Mutations in a minibinder designed against a PilT domain protein

The starting design was a helical minibinder of 90 residues, modelled against a largely helical face of a PilT domain protein from Alphaproteobacteria. All structures and binding effects described here were computed and are not experimental observations.

Target sequence: MNVRILVDTNVFLYSRDGRFPTKQAQASAWLKAMAHLNVMVTSQQVAGEHQNAAIRKLGTPLATAAAASSELLRWCPGVMQVADTLRALDIQCRRNTQWWDAAHISFALANGCTHFLTEDRMSSREIEGLHLVDPFEITPEAFFEQA

Starting binder sequence: QDEKEAKKVKKKLDEFLKEVLEARKKDDDELAIKLLKRFIKDNKDYAKKHAPELYELLKEAEKSLKDPNDFSSIFLFLYLFIMFVAKPNQ

The two are predicted to dock like this:
């Protein structure tokens, strides 16, 4: 199986958030495994969300947050096209998802992602062939063993 | 006191961050990796003695650098170093 995983912004944030040490450890383990296997995907939306959340939730200084958010774009395979936005609007209407989640799903589909790694509880664990995986319900070791 | 050593670690991290940001402005990944390798070499023993959290991060980065073709892992540790520097008190 050719695994490609869109990584929700919160996984990066938890990996640096000492207030939640169990989630910090598991988020870090996921990031390391995905990077090592070269299956990690980000987006411009993830980088923008990271910029805002690093400042608000972690107190990261502005210029330092920008440097870190820029590094996330190394795993960004492309840009959101008009057709991708139209598909996201259709997904939101059919699935009653939050807009930003629908945008993530559409981008992931457009870029050949097989999975979306997110703690977000949507109505389904599979949307349009994209599998939603909670990084805190399964370890990366267990996930990649079954793949 | 550990406060004095923490200020030295913070200064070293800030200087490293400036160099990495300059490499990033030039879109020079090879320089960024070279800077990381140099930082580990120059600071690992100091961090073992004076900055345990930094020491653990440097050990993990060093492990990733053993495979020079694993760019994704190397760049993940660059992200982690930037966010480590961002912590208010380390």
């Amino acid at each position: 199986m050719n695994v490609r995983i869109l990584v929700d912004t919160n996984v990066f944030l938890y990996s640096r958030d000492g207030r939640f040490p169990t989630k910090q450890a598991q988020a870090s383990a996921w990031l390391k495994a995905m990077a090592h296997l070269n299956v990690m995907v980000t987006s411009q939306q993830v980088a923008g969300e990271h910029q805002n959340a690093a400042i608000r939730k972690l107190g990261t200084p502005l210029a330092t947050a920008a440097a870190a958010s820029s590094e996330l774009l190394r795993w960004c395979p492309g840009v959101m096209q008009v057709a991708d936005t139209l598909r996201a609007l259709d997904i939101q209407c059919r699935r009653n998802t939050q807009w930003w989640d629908a945008a993530h799903i559409s981008f992931a589909l457009a870029n050949g992602c097989t999975h979306f790694l997110t703690e977000d509880r949507m109505s389904s664990r599979e949307i349009e062939g994209l599998h939603l995986v909670d990084p805190f319900e399964i370890t990366p070791e267990a996930f990649f063993e079954q793949a | 006191q550990d406060e004095k050593e923490a200020k030295k670690v913070k200064k070293k991290l800030d200087e490293f961050l400036k160099e990495v940001l300059e490499a990033r402005k030039k879109d020079d990944d090879e320089l960024a990796i070279k800077l990381l390798k140099r930082f580990i070499k120059d600071n690992k023993d100091y961090a073992k003695k004076h900055a345990p959290e930094l020491y653990e991060l440097l050990k993990e980065a060093e492990k990733s650098l053993k495979d020079p073709n694993d760019f994704s892992s190397i760049f993940l540790f660059l992200y982690l170093f930037i966010m480590f520097v961002a912590k208010p008190n380390q």

The binder's fourth helix lay along the target. Its Leu76 rested against target Leu31, Lys32, Ala35 and Trp75, while its Tyr79 sat among target Phe12, His50, Ala68 and Leu72. From the first two helices, binder Arg24 and Asp29 formed salt bridges with target Glu71 and Arg74, respectively. Each design below mutated the baseline, meaning the best binder up to that point, and was compared with it.

Benchmarked against the baseline, the Tyr79 to Lys design ranked far lower for predicted binding. The tyrosine had filled a largely nonpolar site and hydrogen bonded to target His50, whereas the mutant had no reliable placement. A flexible, charged chain was probably a poor substitute for the ring.

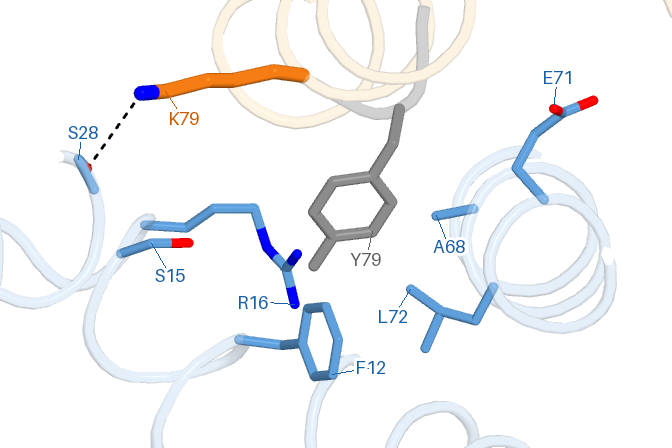
Tyr79 to Lys near target Phe12, Ala68 and Leu72, with the old side chain gray, the new one orange and target residues blue. Only one of the repeated predictions is pictured each time, with dashes for its possible hydrogen bonds; the text counts only contacts that most of the models share.

Carrying Asp29 to Gln and Tyr79 to Gln, the binder was predicted to attach much less firmly. No dependable pose emerged. Glutamine could supply neither the charge that paired with target Arg74 nor the aromatic surface at position 79, and either loss may have mattered.

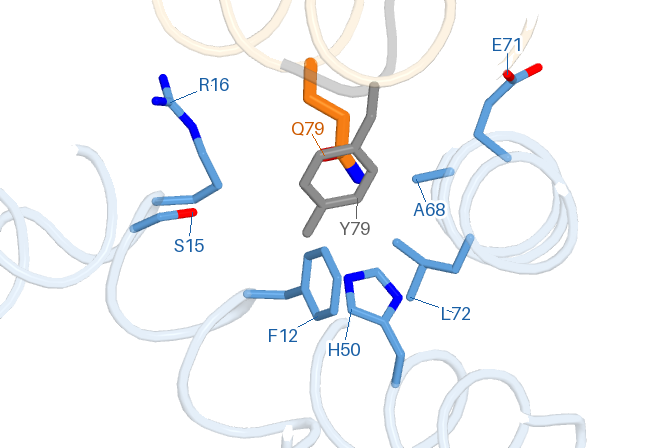
Tyr79 to Gln, overlaid on the earlier pose, near target Phe12, His50 and Leu72.

With Phe77 to Arg and Ala86 to Gly, the modelled association was strongly disfavored relative to the baseline. Arginine still lay against target Lys32, as phenylalanine had, but put two positive charges together. Glycine gave up alanine's packing on target Thr60 and Thr64, and the binder shifted. Repulsion was a plausible cause, although the mutations were not separated.

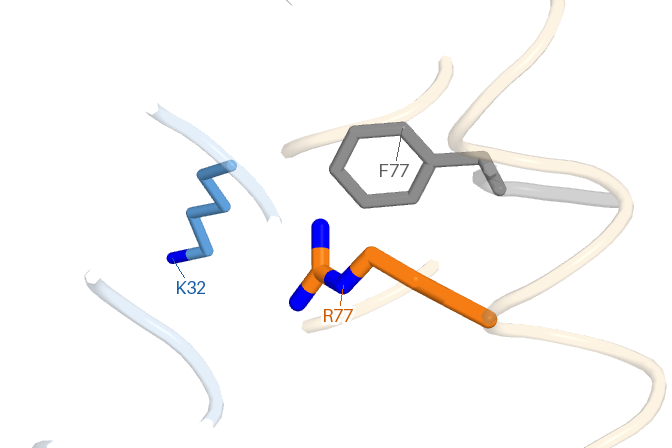
Phe77 to Arg beside target Lys32.

The Leu76 to Thr design ranked far below the baseline for predicted binding, and its position on the target was uncertain. Threonine, shorter and partly polar, presumably could not cover the nonpolar patch around target Leu31, Ala35 and Trp75.

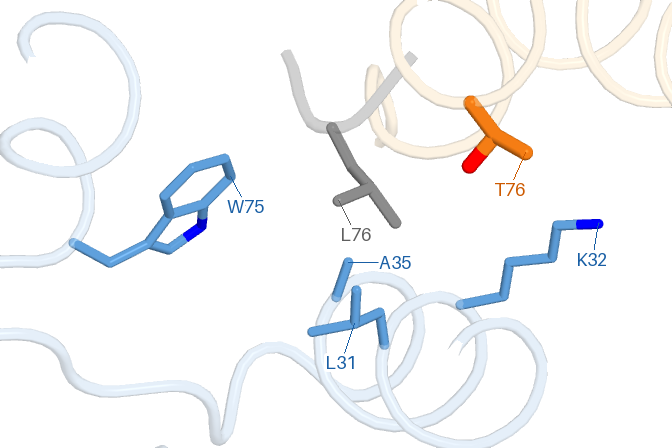
Leu76 to Thr, overlaid on the earlier pose, with target Leu31, Lys32, Ala35 and Trp75.

With Glu60 to Tyr and Tyr79 to His, the binder was expected to hold much less firmly, and it could not be placed with confidence. The glutamate had only grazed target Lys32. Histidine's smaller, more polar ring may have underfilled the tyrosine site, though a bulky residue at position 60 could also have interfered.

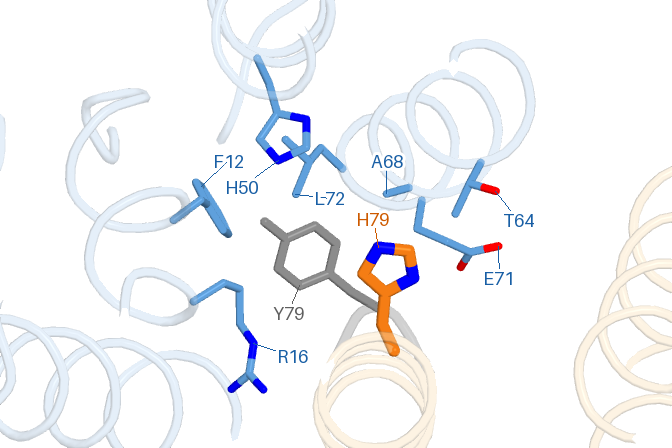
Tyr79 to His, overlaid on the earlier pose, near target Phe12, His50 and Leu72.

For the binder carrying Glu60 to Ser and Leu76 to Ile, the predicted association was less favorable than the baseline's. Serine stayed at the margin of target Lys32 but lacked a complementary charge. Isoleucine kept the packing on target Leu31, Ala35 and Trp75 and lost that on Lys32.

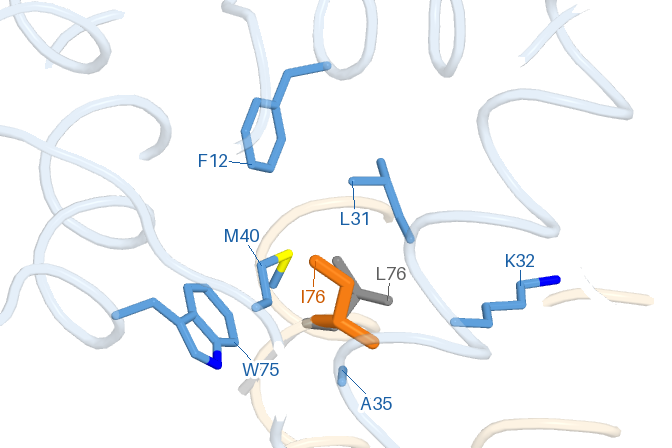
Leu76 to Ile among target Leu31, Lys32, Ala35 and Trp75.

Set against the baseline, the design with Ser73 to Met and Tyr79 to Trp ranked lower for modelled binding. Methionine traded a hydrogen bond to the backbone of target His36 for packing, and binder Asp70 also lost its bond to that histidine. Tryptophan retained the hydrogen bond to target His50 and much of tyrosine's packing. A large ring able to hydrogen bond thus seemed to preserve the pose, although either mutation could have caused the decline.

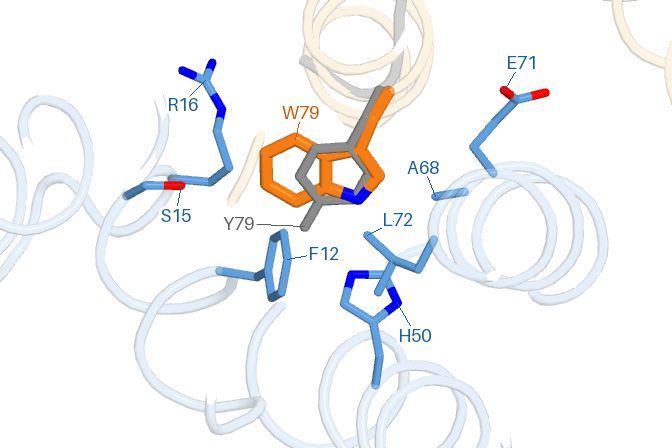
Tyr79 to Trp near target Phe12, Arg16, His50 and Leu72.

Carrying Leu76 to Ile alone, the binder was predicted to attach about as firmly as the baseline, which was retained. Isoleucine again covered target Leu31, Ala35 and Trp75, suggesting that nonpolar bulk mattered more here than exact shape. The earlier decline therefore pointed to Glu60 to Ser, alone or in combination.

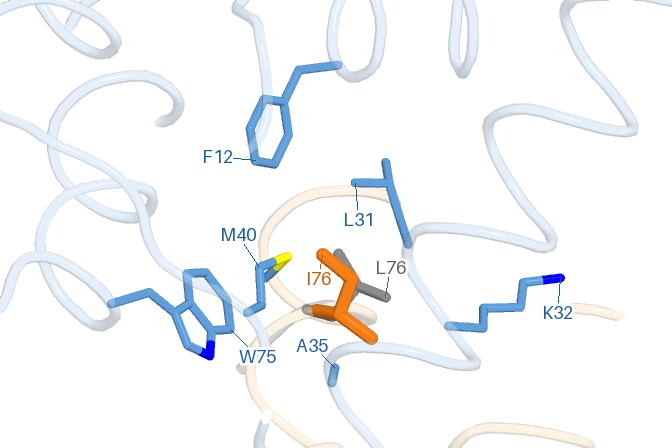
Leu76 to Ile with target Phe12, Leu31, Ala35 and Trp75.

With Ser72 to Leu, the computed association was heavily disfavored, and no convincing pose was found. Serine had hydrogen bonded to target Trp75 and the backbone of target Ala35. Leucine's side chain cannot form such bonds and may have been too large for the space.

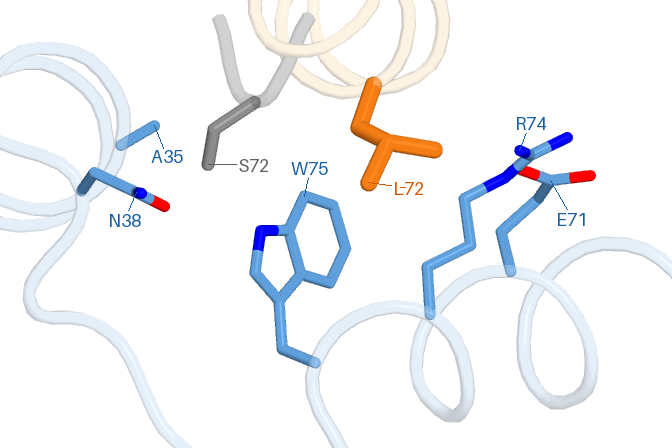
Ser72 to Leu, overlaid on the earlier pose, near target Ala35, Asn38 and Trp75.

The design combining Leu17 to Asn and Arg24 to Ala ranked far lower for predicted binding. Asparagine kept leucine's contact with target Thr64 and added a hydrogen bond to it. Alanine, however, lost the salt bridge to target Glu71 and the bond to the backbone of target Ser70. The binder's hydrogen bonds to target His36 also disappeared, suggesting a wider loosening that could not be assigned to one mutation.

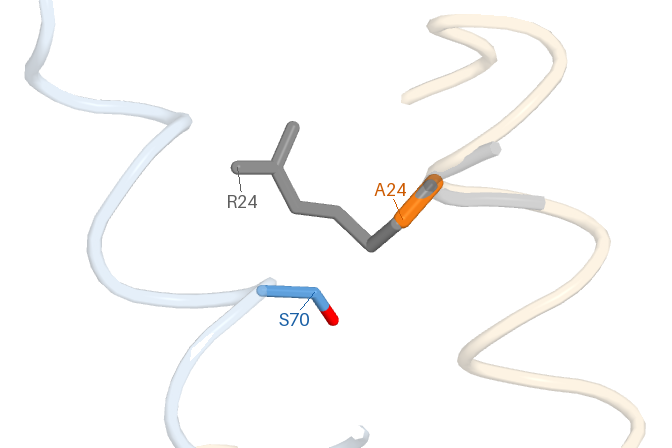
Arg24 to Ala near target Ser70, with the old binder overlaid on the new pose.

Carrying Tyr79 to Phe, the binder was expected to attach far less firmly, and its placement became unreliable. Only a hydroxyl had been removed. Together with the pose retained by tryptophan, this suggested that the site needed both a large ring and a hydrogen bond to target His50.

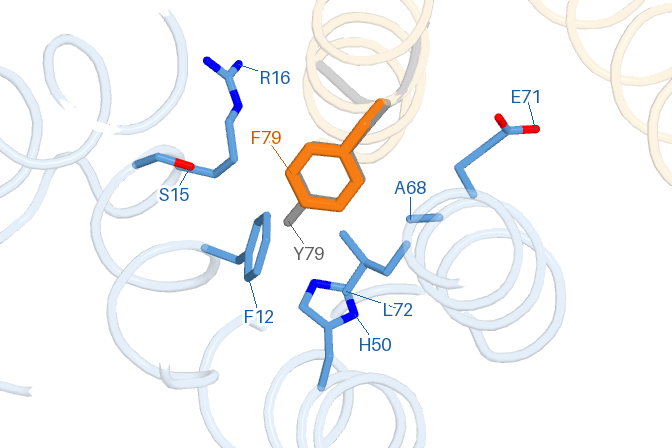
Tyr79 to Phe among target Phe12, His50, Ala68 and Leu72.

For the Leu80 to Ala binder, the predicted association was far less favorable, with no trustworthy pose. Leucine had packed on target Arg16, whose long side chain offers nonpolar surface. Alanine was probably too short to reach it, though that contact alone hardly explained so large an effect.

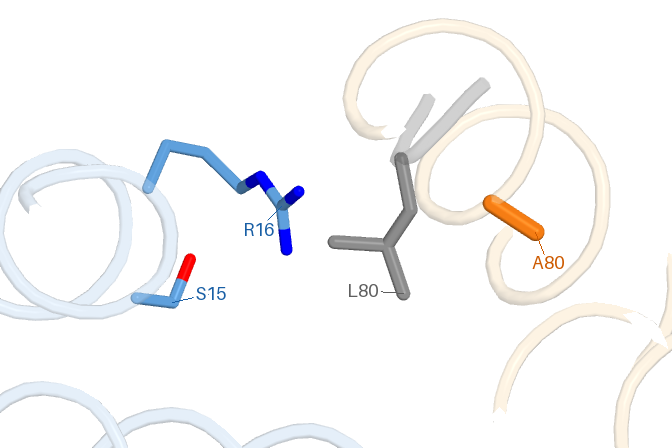
Leu80 to Ala, overlaid on the earlier pose, beside target Ser15 and Arg16.

Benchmarked against the baseline, the design with Arg24 to Tyr and Tyr79 to Arg ranked much lower for computed binding. It had no well-defined pose. The pair removed the charge that met target Glu71 and, like the earlier lysine, brought a positive charge to a site that appeared to prefer a neutral ring.

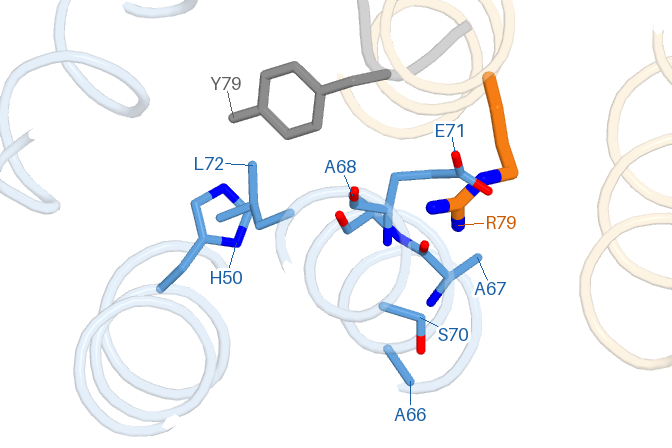
Tyr79 to Arg, overlaid on the earlier pose, near target His50, Ala68 and Leu72.

With Phe75 to Leu and Met83 to Leu, the binder was predicted to hold far less firmly and could not be positioned reliably. Phenylalanine had lain against target Arg74 and Trp75, and methionine against target Arg16, His50 and Ala68. Both replacements were nonpolar, so the flat ring, the flexible unbranched chain, or both, seemed to matter.

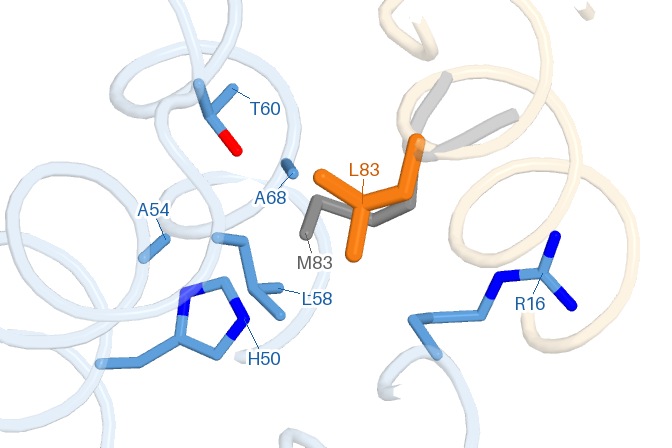
Met83 to Leu near target Arg16, His50 and Ala68.

For the binder carrying Asn43 to Val, the modelled association was favored, and this design became the baseline. Neither residue, in the second helix, made steady contact with the target. Elsewhere, binder Glu53 gained a hydrogen bond to target Gln24, while binder Arg24 lost its salt bridge. These shifts did not clearly explain the gain, which may have arisen within the binder's own fold.

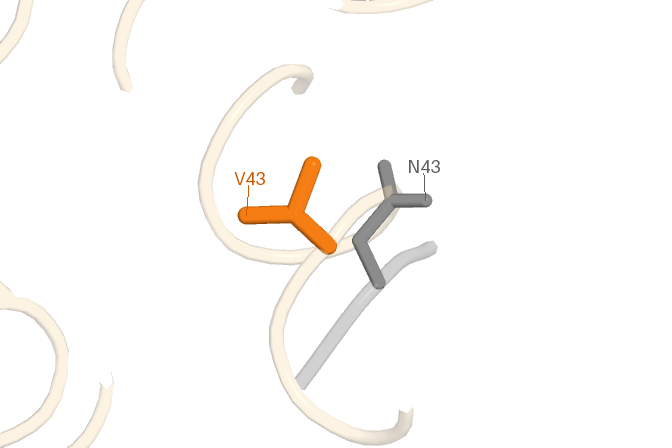
Asn43 to Val, with no target residue close enough to be drawn.

The design with Glu60 to Asp and Lys87 to Arg ranked far below the new baseline for predicted binding. In that baseline, Glu60 formed a salt bridge with target Lys32, which the shorter aspartate failed to make. Arginine set its charge close to target Arg16, which lysine had only brushed, and binder Asp29 lost its salt bridge. Lost attraction and added repulsion may both have contributed.

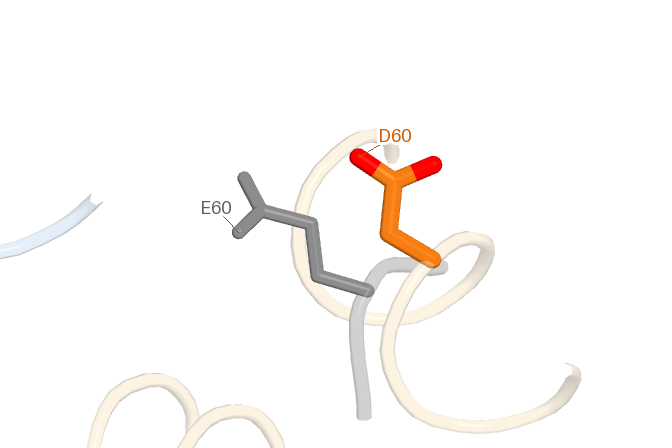
Glu60 to Asp, with the old binder overlaid on the new pose and no target residue near enough to show.

Carrying Val20 to Arg and Asp29 to Tyr, the binder was expected to attach with roughly equal firmness, and the baseline stood. Arginine gained a salt bridge to target Glu71, which valine had scarcely reached, but also approached the positive target Arg74. Tyrosine forfeited aspartate's salt bridge to Arg74. The gains and losses may have cancelled.

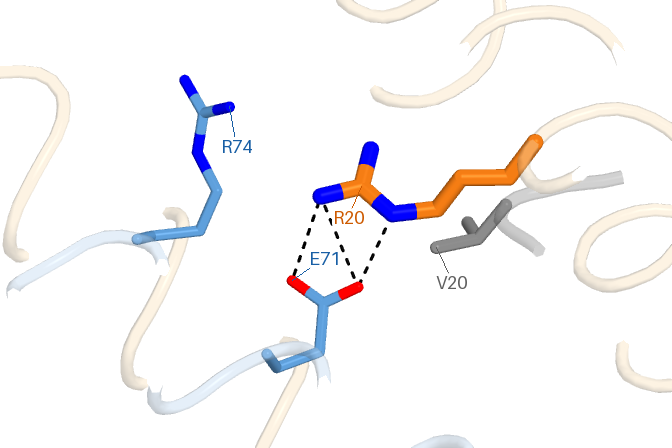
Val20 to Arg beside target Glu71 and Arg74, with the old binder overlaid on the new pose.

With Arg24 to Gln and Ala86 to Gly, the predicted association was favored over the baseline, and both mutations were kept. Arginine had bonded to the backbone of target Ser70 but sat against the like-charged target Arg74. Neutral glutamine instead hydrogen bonded to target Glu71 and the backbone of target Ala67. Glycine gave up packing on target Thr64. Relief of repulsion with polar contacts preserved was a reasonable, though unisolated, explanation. The result also cast more suspicion on Phe77 to Arg in the earlier glycine design.

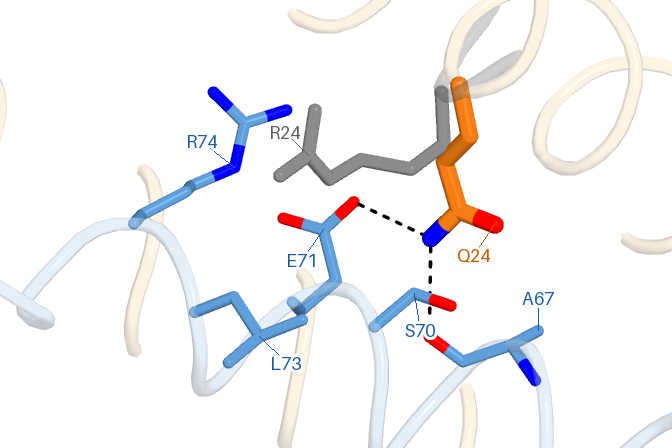
Arg24 to Gln near target Ala67, Glu71 and Arg74.

Compared with that baseline, the design with Leu17 to Val and Leu57 to Asp ranked higher for predicted binding and replaced it. Valine preserved the packing on target Thr64, which binder Ile82 now also reached. Leu57 had only skimmed target Arg16 and Lys32, whereas aspartate formed a salt bridge with Lys32. That pairing was the more evident benefit, although neither mutation was tested alone.

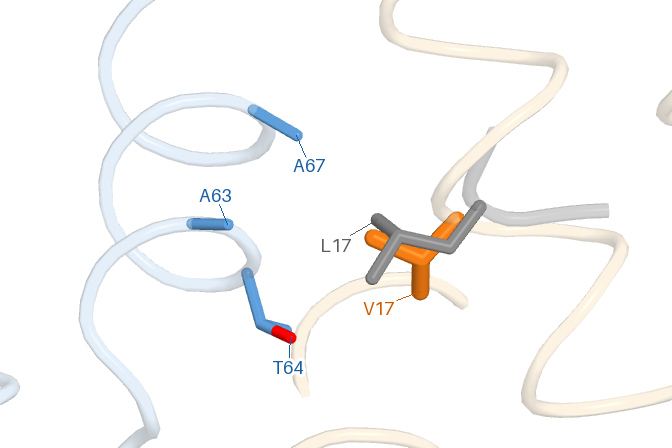
Leu17 to Val near target Ala63, Thr64 and Ala67.

This last design was the best overall, carrying Leu17 to Val, Arg24 to Gln, Asn43 to Val, Leu57 to Asp and Ala86 to Gly. Its interface was confidently modelled, and its predicted binding was far better than that of the start.

Final binder sequence: QDEKEAKKVKKKLDEFVKEVLEAQKKDDDELAIKLLKRFIKDVKDYAKKHAPELYEDLKEAEKSLKDPNDFSSIFLFLYLFIMFVGKPNQ

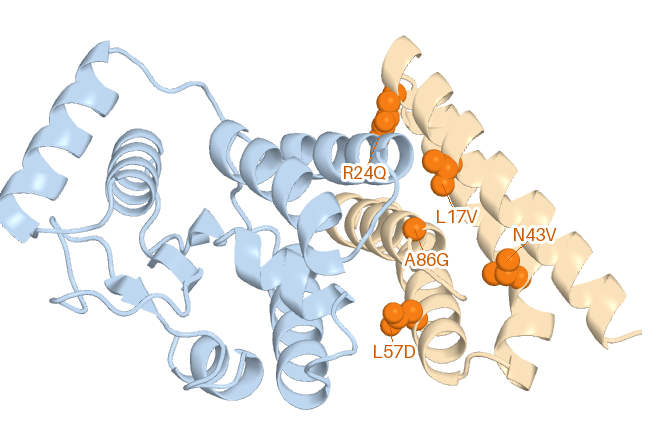
The final complex, with the target pale blue, the binder pale orange and side chains that differ from the start shown as orange spheres.

Overall, the predictions favored leaving the core of the binder's fourth helix intact. They preferred tyrosine at 79, to fill the nonpolar site and bond to target His50, along with leucine or isoleucine at 76, leucine at 80 and a small hydrogen-bonding serine at 72. Binder Ser73, Phe75 and Met83 also appeared worth keeping, on evidence from paired mutations only. Around this core, the favored designs placed acids at binder positions 57 and 60 to meet target Lys32, and a neutral polar glutamine at 24 to meet target Glu71. The predictions argued against shrinking the core side chains, removing their hydrogen bonds, or putting charge at position 79 and, more tentatively, against adding positive charge beside target Arg16 or Lys32.